# Minibinder design against a Rikenella DUF4296 protein

The target is a DUF4296 domain-containing protein from Rikenella.

Target sequence: MTISFRKWFMLACAGIVSLSFTGCDDKNKEQNYLYTIGIEDYQYSSVGSGIDLFGPLTYLESLKIPSNLSVTSTNREDADAQAVARFDTEMAKIDADRLNTYSHYYFRYVLTSVERQQTIAQKEFGTK

Starting binder sequence: SVEELFRELRRIVRKYQRKVLESGDPKAARAFADEVADVLPGPSARAALDGLSAEELISNMRKMVERMEQ

Here is the predicted structure of the unmutated complex.
């Protein structure tokens, strides 16, 4: 009775897995890993009159970069890698020539793991 | 997120719109800047907003209102 044995074996392994693994990984079980994408630092340096404080943010909002990501994986490191790949794809939407139509800008996009509350990746735009 | 940030900025603009754009109250313009600094990420945003004159703040609010009307 392989099904009954696997069920009994999974109960025993669940206790060991929770002791042996500090991450969210259960053996062979897919989990949803959650991330946020957002701006952690936004600076504006004025040169003369004609500041456009909200112009860069208006442009960024128009790009519809998602603020949340969910990745399904059996493995946290794989989930992080997939999230970073998606983050890099989203960051590629940001056109430096478009940003340079504003007088001055600096901002830093950050990919954050929700569960760990930890920065996984980031990208800076502009100069302080 | 940028969407959440923009939602908060729109709320703040609407909150101060009459006092700042209609009456030109510099005290209201400064209060507007203080609330914007509270929602913008990073400590450098407050320093930049503190450096703006009332006229610059009024001008930037007007630009934002125009964008919101689109």
């Amino acid at each position: 009775m392989t099904i009954s044995f696997r069920k009994w074996f999974m109960l025993a392994c669940a206790g060991i897995v929770s002791l042996s693994f500090t991450g969210c990984d259960d053996k062979n079980k897919e989990q949803n890993y959650l991330y946020t994408i957002g701006i952690e630092d936004y600076q504006y340096s004025s040169v003369g009159s004609g500041i456009d404080l909200f112009g860069p943010l208006t442009y960024l909002e128009s790009l519809k970069i998602p603020s949340n990501l969910s990745v399904t994986s059996t493995n946290r490191e794989d989930a992080d890698a997939q999230a970073v790949a998606r983050f890099d794809t989203e960051m590629a939407k940001i056109d430096a020539d478009r940003l340079n139509t504003y007088s001055h800008y600096y901002f830093r996009y950050v990919l954050t793991s929700v569960e760990r509350q930890q920065t996984i990746a980031q990208k800076e735009f502009g100069t302080k | 997120s940028v969407e959440e940030l923009f939602r908060e900025l729109r709320r703040i603009v609407r909150k101060y719109q009459r006092k700042v754009l209609e009456s030109g109250d510099p005290k209201a313009a400064r209060a507007f800047a203080d609330e914007v600094a509270d929602v913008l990420p990073g400590p450098s945003a407050r320093a930049a907003l503190d450096g703006l004159s009332a006229e610059e703040l009024i001008s930037n609010m007007r630009k934002m209102v125009e964008r919101m009307e689109q």

All structures and binding outcomes here are computed predictions, not experimental measurements.

Step 1. The replacement is M64F, in the binder's helix 4, where methionine rests against target F54. The variant outperforms the starting design in silico and becomes the parent, the design on which further replacements are made. F64 keeps the contact with target F54, while binder N60 stops packing against target I51. A rigid aromatic ring probably fits the target phenylalanine better than a flexible methionine does.

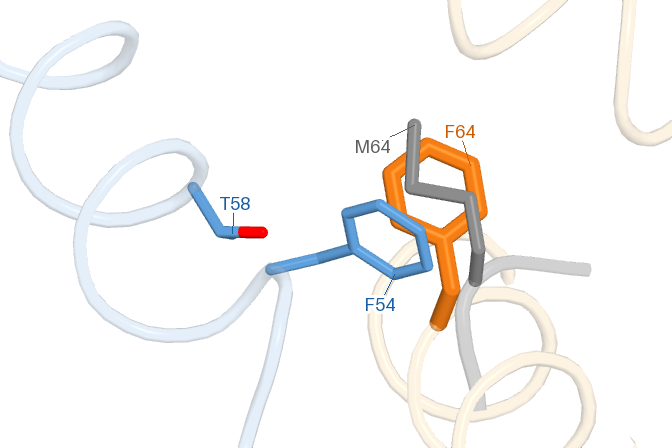
M64F beside target F54 and T58, with the old side chain in gray, the new one in orange and target residues in blue. In every panel, a dashed line is a polar contact in that particular model; a bond that most other predictions lack is treated as absent in the text.

Step 2. S44R changes a helix 3 serine that touches target Q43. In silico the variant matches the parent, which stays. R44 adds a hydrogen bond to target Q43, and binder L52 meets target Y44. The arginine also lies near target K128, so repulsion between positive charges may offset the gains.

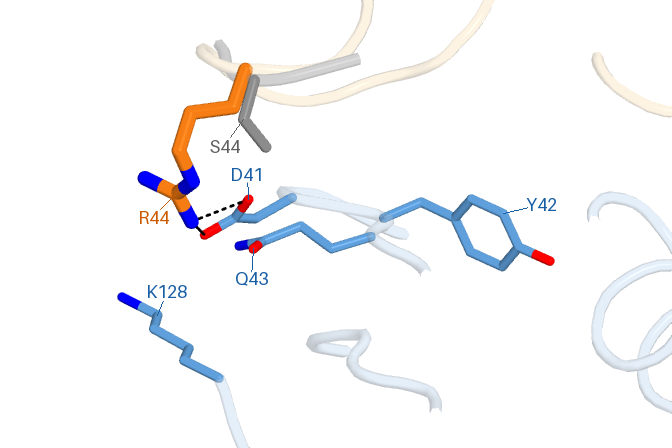
S44R with target D41, Y42, Q43 and K128.

Step 3. E4A removes a helix 1 carboxylate that has no lasting contact with the target. The computed result is level with the parent, and E4 is retained. Alanine finds no partner either, which suggests that this position contributes little to the interface.

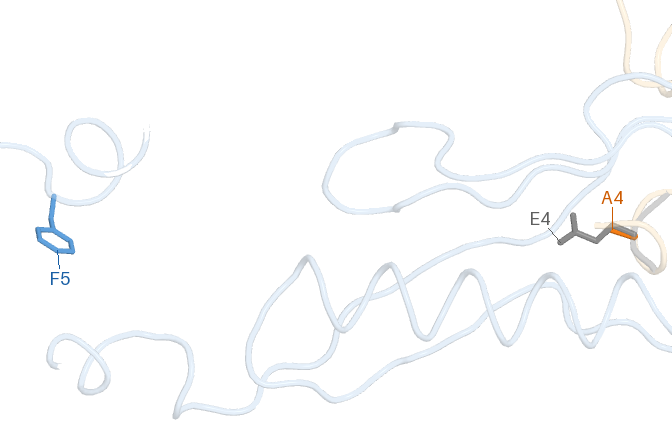
E4A, shown with target F5.

Step 4. F6L+A48F+N60Q spans three helices. F6 in helix 1 lies against target L57, T58 and E61, A48 in helix 3 touches target Y44, and N60 in helix 4 contacts target L53 and hydrogen-bonds to its backbone. Together the replacements outperform the parent in silico, and all are carried forward. L6 keeps the same partners, F48 spans target Y44 and L53, and Q60 packs against and hydrogen-bonds to target I51 as well as L53. Binder R10 gains a salt bridge to target E61, and binder P41 a backbone hydrogen bond to target D41. Greater reach at positions 48 and 60 plausibly helps, though no single replacement can take the credit.

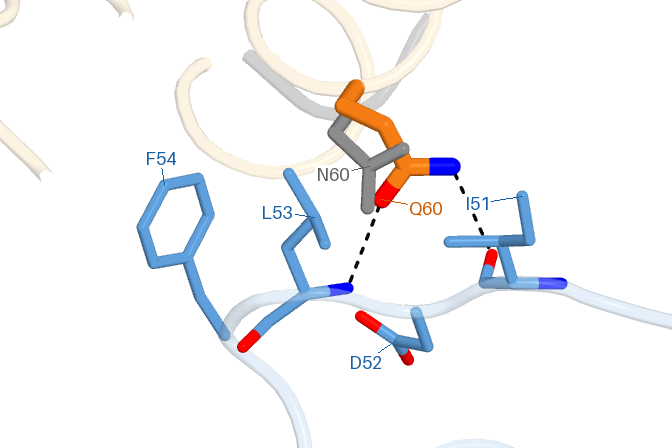
N60Q beside target I51, D52, L53 and F54.

Step 5. L6I+F48L alters the leucine against target L57, T58 and E61 and the ring against target Y44 and L53. This pair underperforms the parent in silico and is dropped. Both positions keep their partners, and binder M68 reaches target T58, but binder R10, L40 and P41 lose their respective links to target E61, Y44 and D41. Side-chain shape seems to matter even among hydrophobic residues, although the two effects cannot be separated.

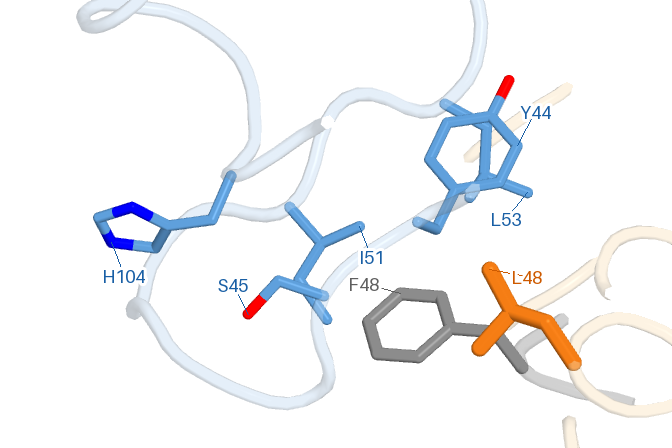
F48L among target Y44, S45, I51, L53 and H104.

Step 6. In R10E+L49F, the helix 1 arginine paired with target E61 becomes glutamate, and the helix 3 leucine on target L53 becomes phenylalanine. The variant underperforms in silico by a wide margin, so the parent stands. No reliable binding pose emerges, leaving no contacts to interpret. Glutamate could repel target E61, and the larger ring could crowd target L53.

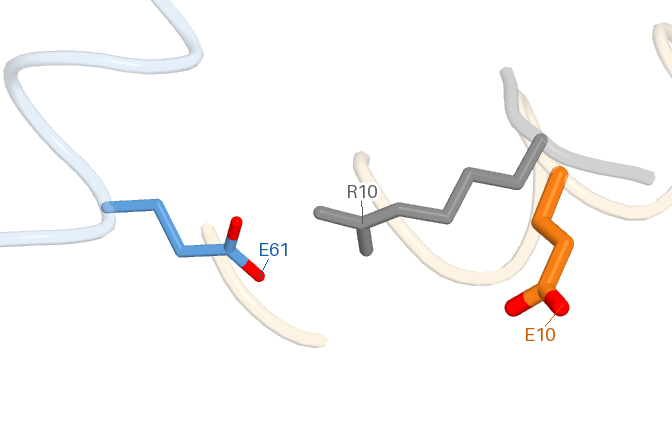
R10E near target E61, with the variant overlaid on the parent's pose.

Step 7. L5H+L52R replaces two binder leucines: L5 in helix 1, which touches target L57, and L52 in the loop before helix 4, which touches target L53. In silico it greatly underperforms the parent and is discarded. The binder cannot be placed on the target with confidence. A likely cause is that polar or charged groups make poor partners for the target's leucines.

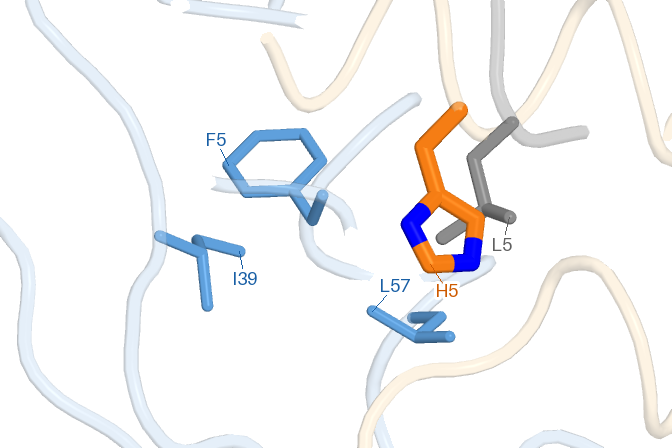
L5H with target F5, I39 and L57.

Step 8. S1N+L40D+S44Y involves the N-terminal serine beside target S67, a loop leucine against target Y42 and Y44, and the serine next to target Q43. The combination heavily underperforms the parent in silico and is not kept. Its pose is too uncertain to read. Placing aspartate where leucine covered the tyrosine rings is a plausible cost, since burying a charge strips it of water, but the other replacements may contribute.

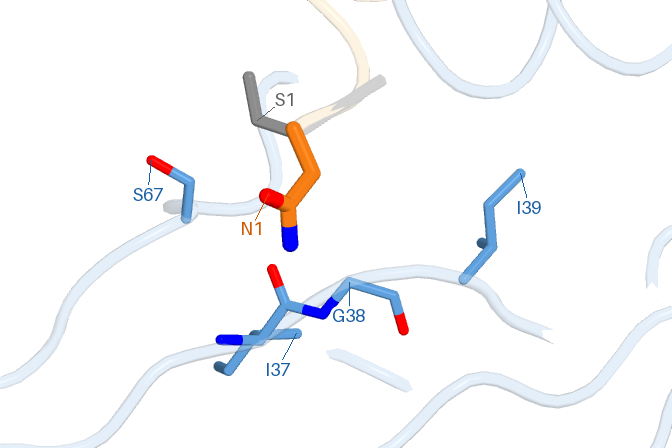
S1N near target I37, G38, I39 and S67, with the variant overlaid on the parent's pose.

Step 9. L40E+P41L+R67E changes the loop before helix 3, along with helix 4. L40 covers target Y42 and Y44, while P41 sits against target I39 and Y42 and pairs its backbone with target D41 and Y42. R67 forms a salt bridge with target D52 and touches target T58. The variant severely underperforms in silico, leaving the parent in place. Binder E40 has no stable contact, L41 rests on target Y42 and Y44 without the backbone bonds, and E67 only grazes target T58. Binder V2 gains target L57, but the lost packing, backbone pairing and salt bridge probably outweigh that.

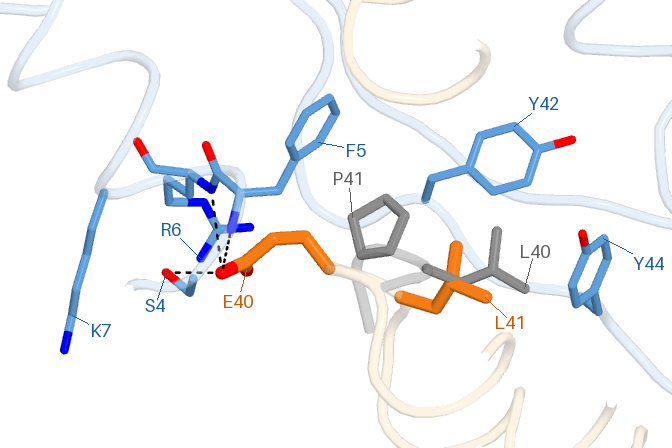
L40E+P41L with target residues including Y42 and Y44, and the parent binder overlaid on the new pose.

Step 10. S44R is tried on the current parent, whose serine still touches target Q43. The two designs perform about equally in silico, and serine stays. R44 simply lies against target Q43, so its extra length and charge appear to add little.

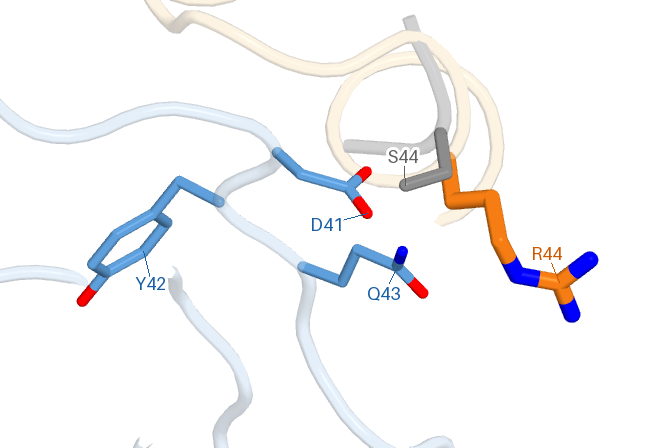
S44R beside target D41, Y42 and Q43.

Step 11. L5I+E69A changes the leucine on target L57 and a helix 4 glutamate with no persistent target contact. In silico this variant outperforms the parent and takes its place. I5 packs against target I39 instead, while A69 stays out of the interface. Binder F48 gains target S46, and binder S1 leaves target S67. A better fit of the branched isoleucine is one possible reason and alanine's preference for helices is another; neither is tested alone.

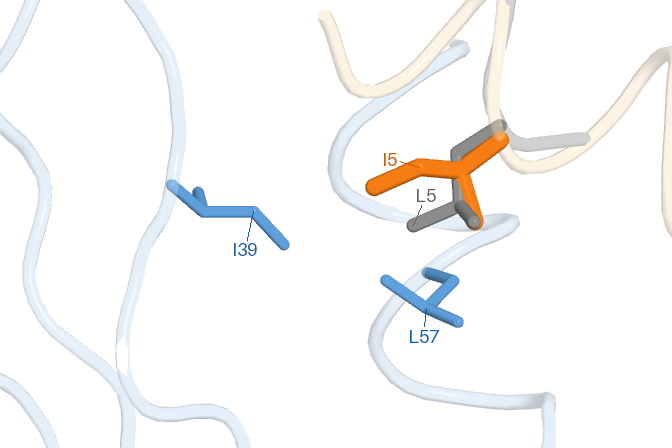
L5I with target I39 and L57.

Step 12. I5E+F48L replaces the isoleucine against target I39 and the ring that now covers target Y44, S45, S46 and L53. The pair underperforms sharply in silico, and the parent is retained. E5 only brushes target L57, while L48 contacts target Y44, I51 and L53. Binder M68 gains target T58, but R10 loses its salt bridge and P41 loses its links to target E40 and D41. The drop exceeds that of step 5, which also includes F48L, hinting that a charge at position 5 is costly.

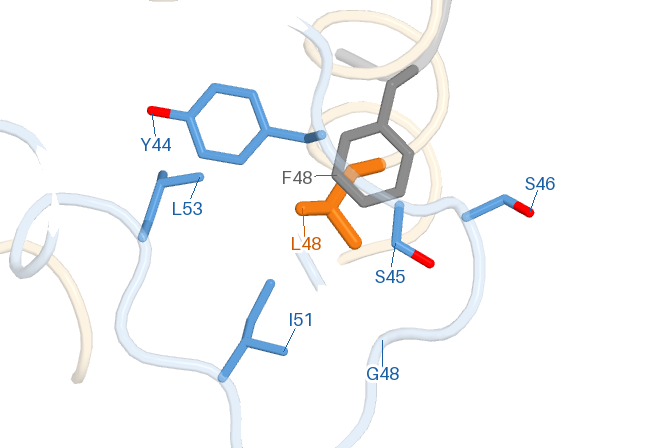
F48L among target Y44, S45, S46, I51 and L53.

Step 13. R10K+A45T+Q60L alters the arginine paired with target E61, a helix 3 alanine on target Y44, and the glutamine bonded to the backbone of target I51 and L53. It strongly underperforms the parent in silico and is set aside. K10 makes no lasting contact, and T45 hydrogen-bonds to the backbone of target Y42. Binder L60 touches target I51, L53 and F54, but its side chain cannot form hydrogen bonds. Among other shifts, binder E3 approaches the like-charged target E61 and binder F32 leaves target F54. Losing the polar anchors at positions 10 and 60 is a likely explanation.

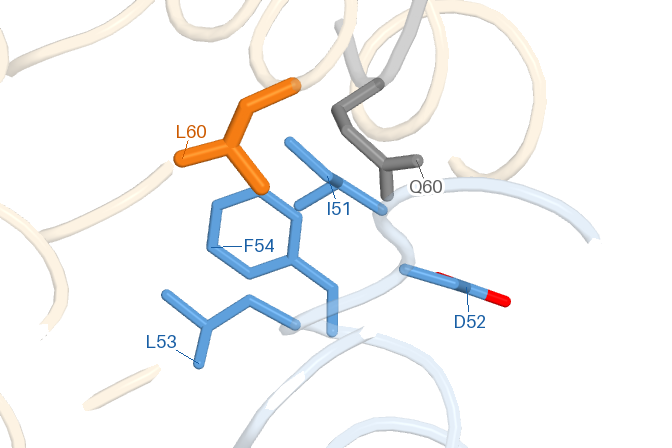
Q60L beside target I51, D52, L53 and F54.

Step 14. P41D+L52Y changes two binder loops. P41 lies against target I39, E40 and Y42, with backbone bonds to target D41 and Y42, and L52 touches target L53. By a large margin the variant underperforms in silico, and the parent remains. The prediction gives no dependable pose. An aspartate next to the target's acidic E40 and D41 may be repelled, though the bulkier tyrosine could also interfere.

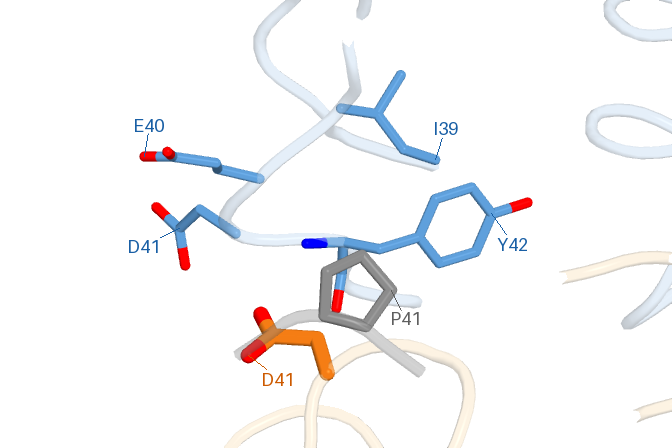
P41D near target I39, E40, D41 and Y42, with the variant overlaid on the parent's pose.

Step 15. P41V+K63R replaces the same proline, on target I39 through Y42, and a helix 4 lysine that hydrogen-bonds to the backbone of target I51. This design greatly underperforms the parent in silico and is dropped. R63 preserves the lysine's bond, but V41 keeps only the backbone bond to target Y42. Binder R67 and M68 gain interactions with target T58, while binder L52 and Q60 lose packing on target L53 and I51, respectively. The pattern suggests that proline's ring supplies a fit and a loop shape that valine does not.

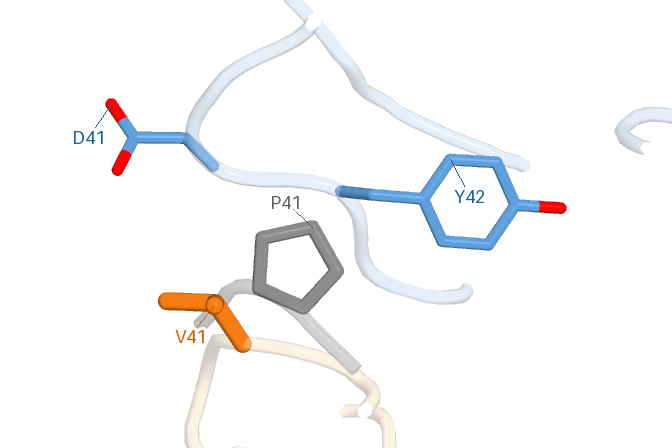
P41V with target D41 and Y42, and the parent binder overlaid on the new pose.

Step 16. S23T+F48T+Q60N changes a helix 1 serine outside the interface, the ring across target Y44, S45, S46 and L53, and the glutamine on target I51 and L53. In silico the variant underperforms, so the parent is kept. T23 makes no stable contact, and T48 reaches only target Y44. N60 retains the hydrogen bonds but no longer packs against target I51. Binder I5, L40 and P41 also lose their respective links to target I39, Y44 and D41. The smaller side chains at 48 and 60 probably cover too little of the target loop.

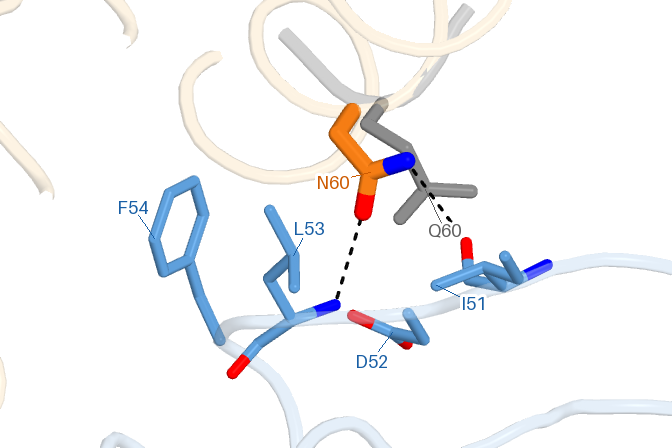
Q60N beside target I51, D52, L53 and F54.

Step 17. S44R+F48I+S59D involves the serine on target Q43, the ring on target Y44, S45, S46 and L53, and a helix 4 serine with no regular partner. The set underperforms the parent in silico and is not adopted. R44 hydrogen-bonds to target Q43, I48 touches only target Q43 and Y44, and D59 remains unengaged. Binder P41 loses its bond to target D41, and binder L52 leaves target L53. Since S44R alone is neutral on earlier parents, loss of the ring is the likeliest cause, though S59D is not excluded.

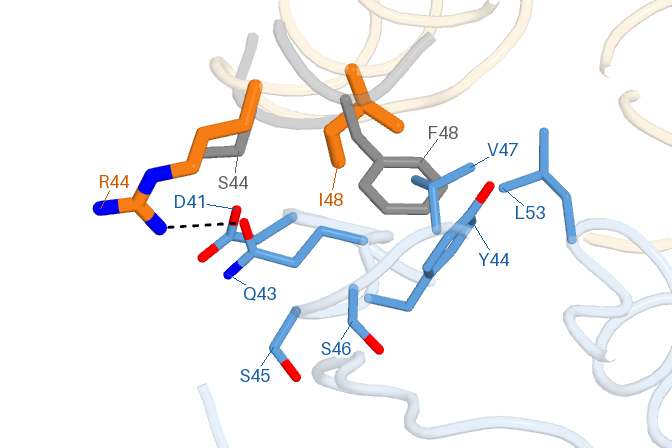
S44R+F48I with target residues including Q43, Y44, S45, S46 and L53.

Step 18. F32W enlarges a helix 2 aromatic residue that sits against target F54. The result in silico is on a par with the parent, which keeps F32. Tryptophan touches the same target residue and no other, so the larger ring seems to be accommodated without benefit.

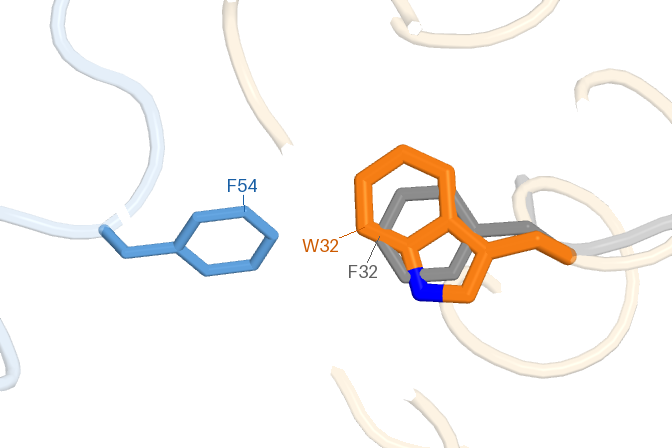
F32W beside target F54, with the parent binder overlaid on the new pose.

Step 19. Q60Y+K63R+F64R lies entirely in helix 4. Q60 bonds to the backbone of target I51 and L53, K63 to that of target I51, and F64 rests on target F54 and T58. The variant underperforms the parent in silico by a wide margin and is discarded. The binder shifts on the target: Y60 contacts target I51, D52 and L53 without hydrogen bonds, and R63 only skims target G50 and I51. Binder R64 and L6 touch target F54, but binder F32 and V36 pull away from it, and I5 leaves target I39. A charge in this hydrophobic cluster, together with the missing hydrogen bonds, probably displaces the binder.

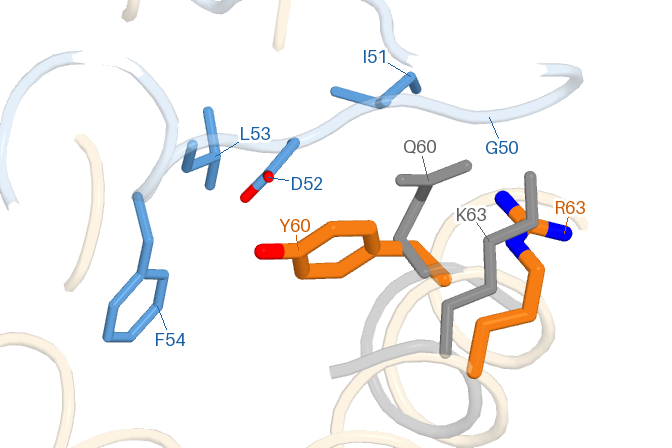
Q60Y+K63R with target G50 through F54, and the parent binder overlaid on the new pose.

The best design is the one from step 11. It carries L5I+F6L+A48F+N60Q+M64F+E69A, far outperforms the starting design in silico, and has a confidently predicted interface.

Final binder sequence: SVEEILRELRRIVRKYQRKVLESGDPKAARAFADEVADVLPGPSARAFLDGLSAEELISQMRKFVERMAQ

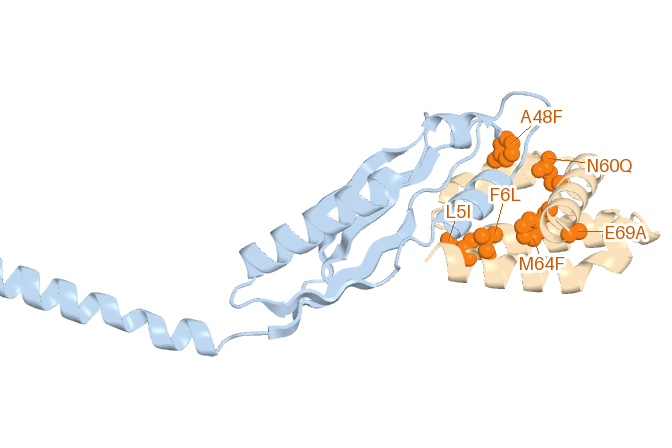
The final complex, with the target in pale blue, the binder in pale orange and side chains that differ from the start as orange spheres.

The predictions favor a binder that surrounds target F54 with hydrophobic side chains, here L9, F32, V36 and F64. Phenylalanine at 64 is the only gain traced to a single replacement; most other preferences are inferred from combinations. Aliphatic V2, I5 and L6 cover target I39 and the helix from L57 to E61. Binder L40, F48, L49 and L52 cover target Y44 and L53, with the broad ring at 48 preferred over leucine, isoleucine or threonine.

The favored designs also engage the target's exposed backbone and acidic side chains. Proline at 41 pairs with the backbone of target D41 and Y42, glutamine at 60 bonds to that of target I51 and L53, and lysine at 63 adds a bond to target I51. Arginines at 10 and 67 meet target E61 and D52, respectively.

E4A, F32W and S44R offer little predicted gain. The changes to avoid, as far as combined replacements can show, are polar or charged groups at binder positions 5, 40, 52 and 64, acidic residues at 10 and 67, loss of the proline at 41, and exchange of the amide at 60 for leucine or tyrosine.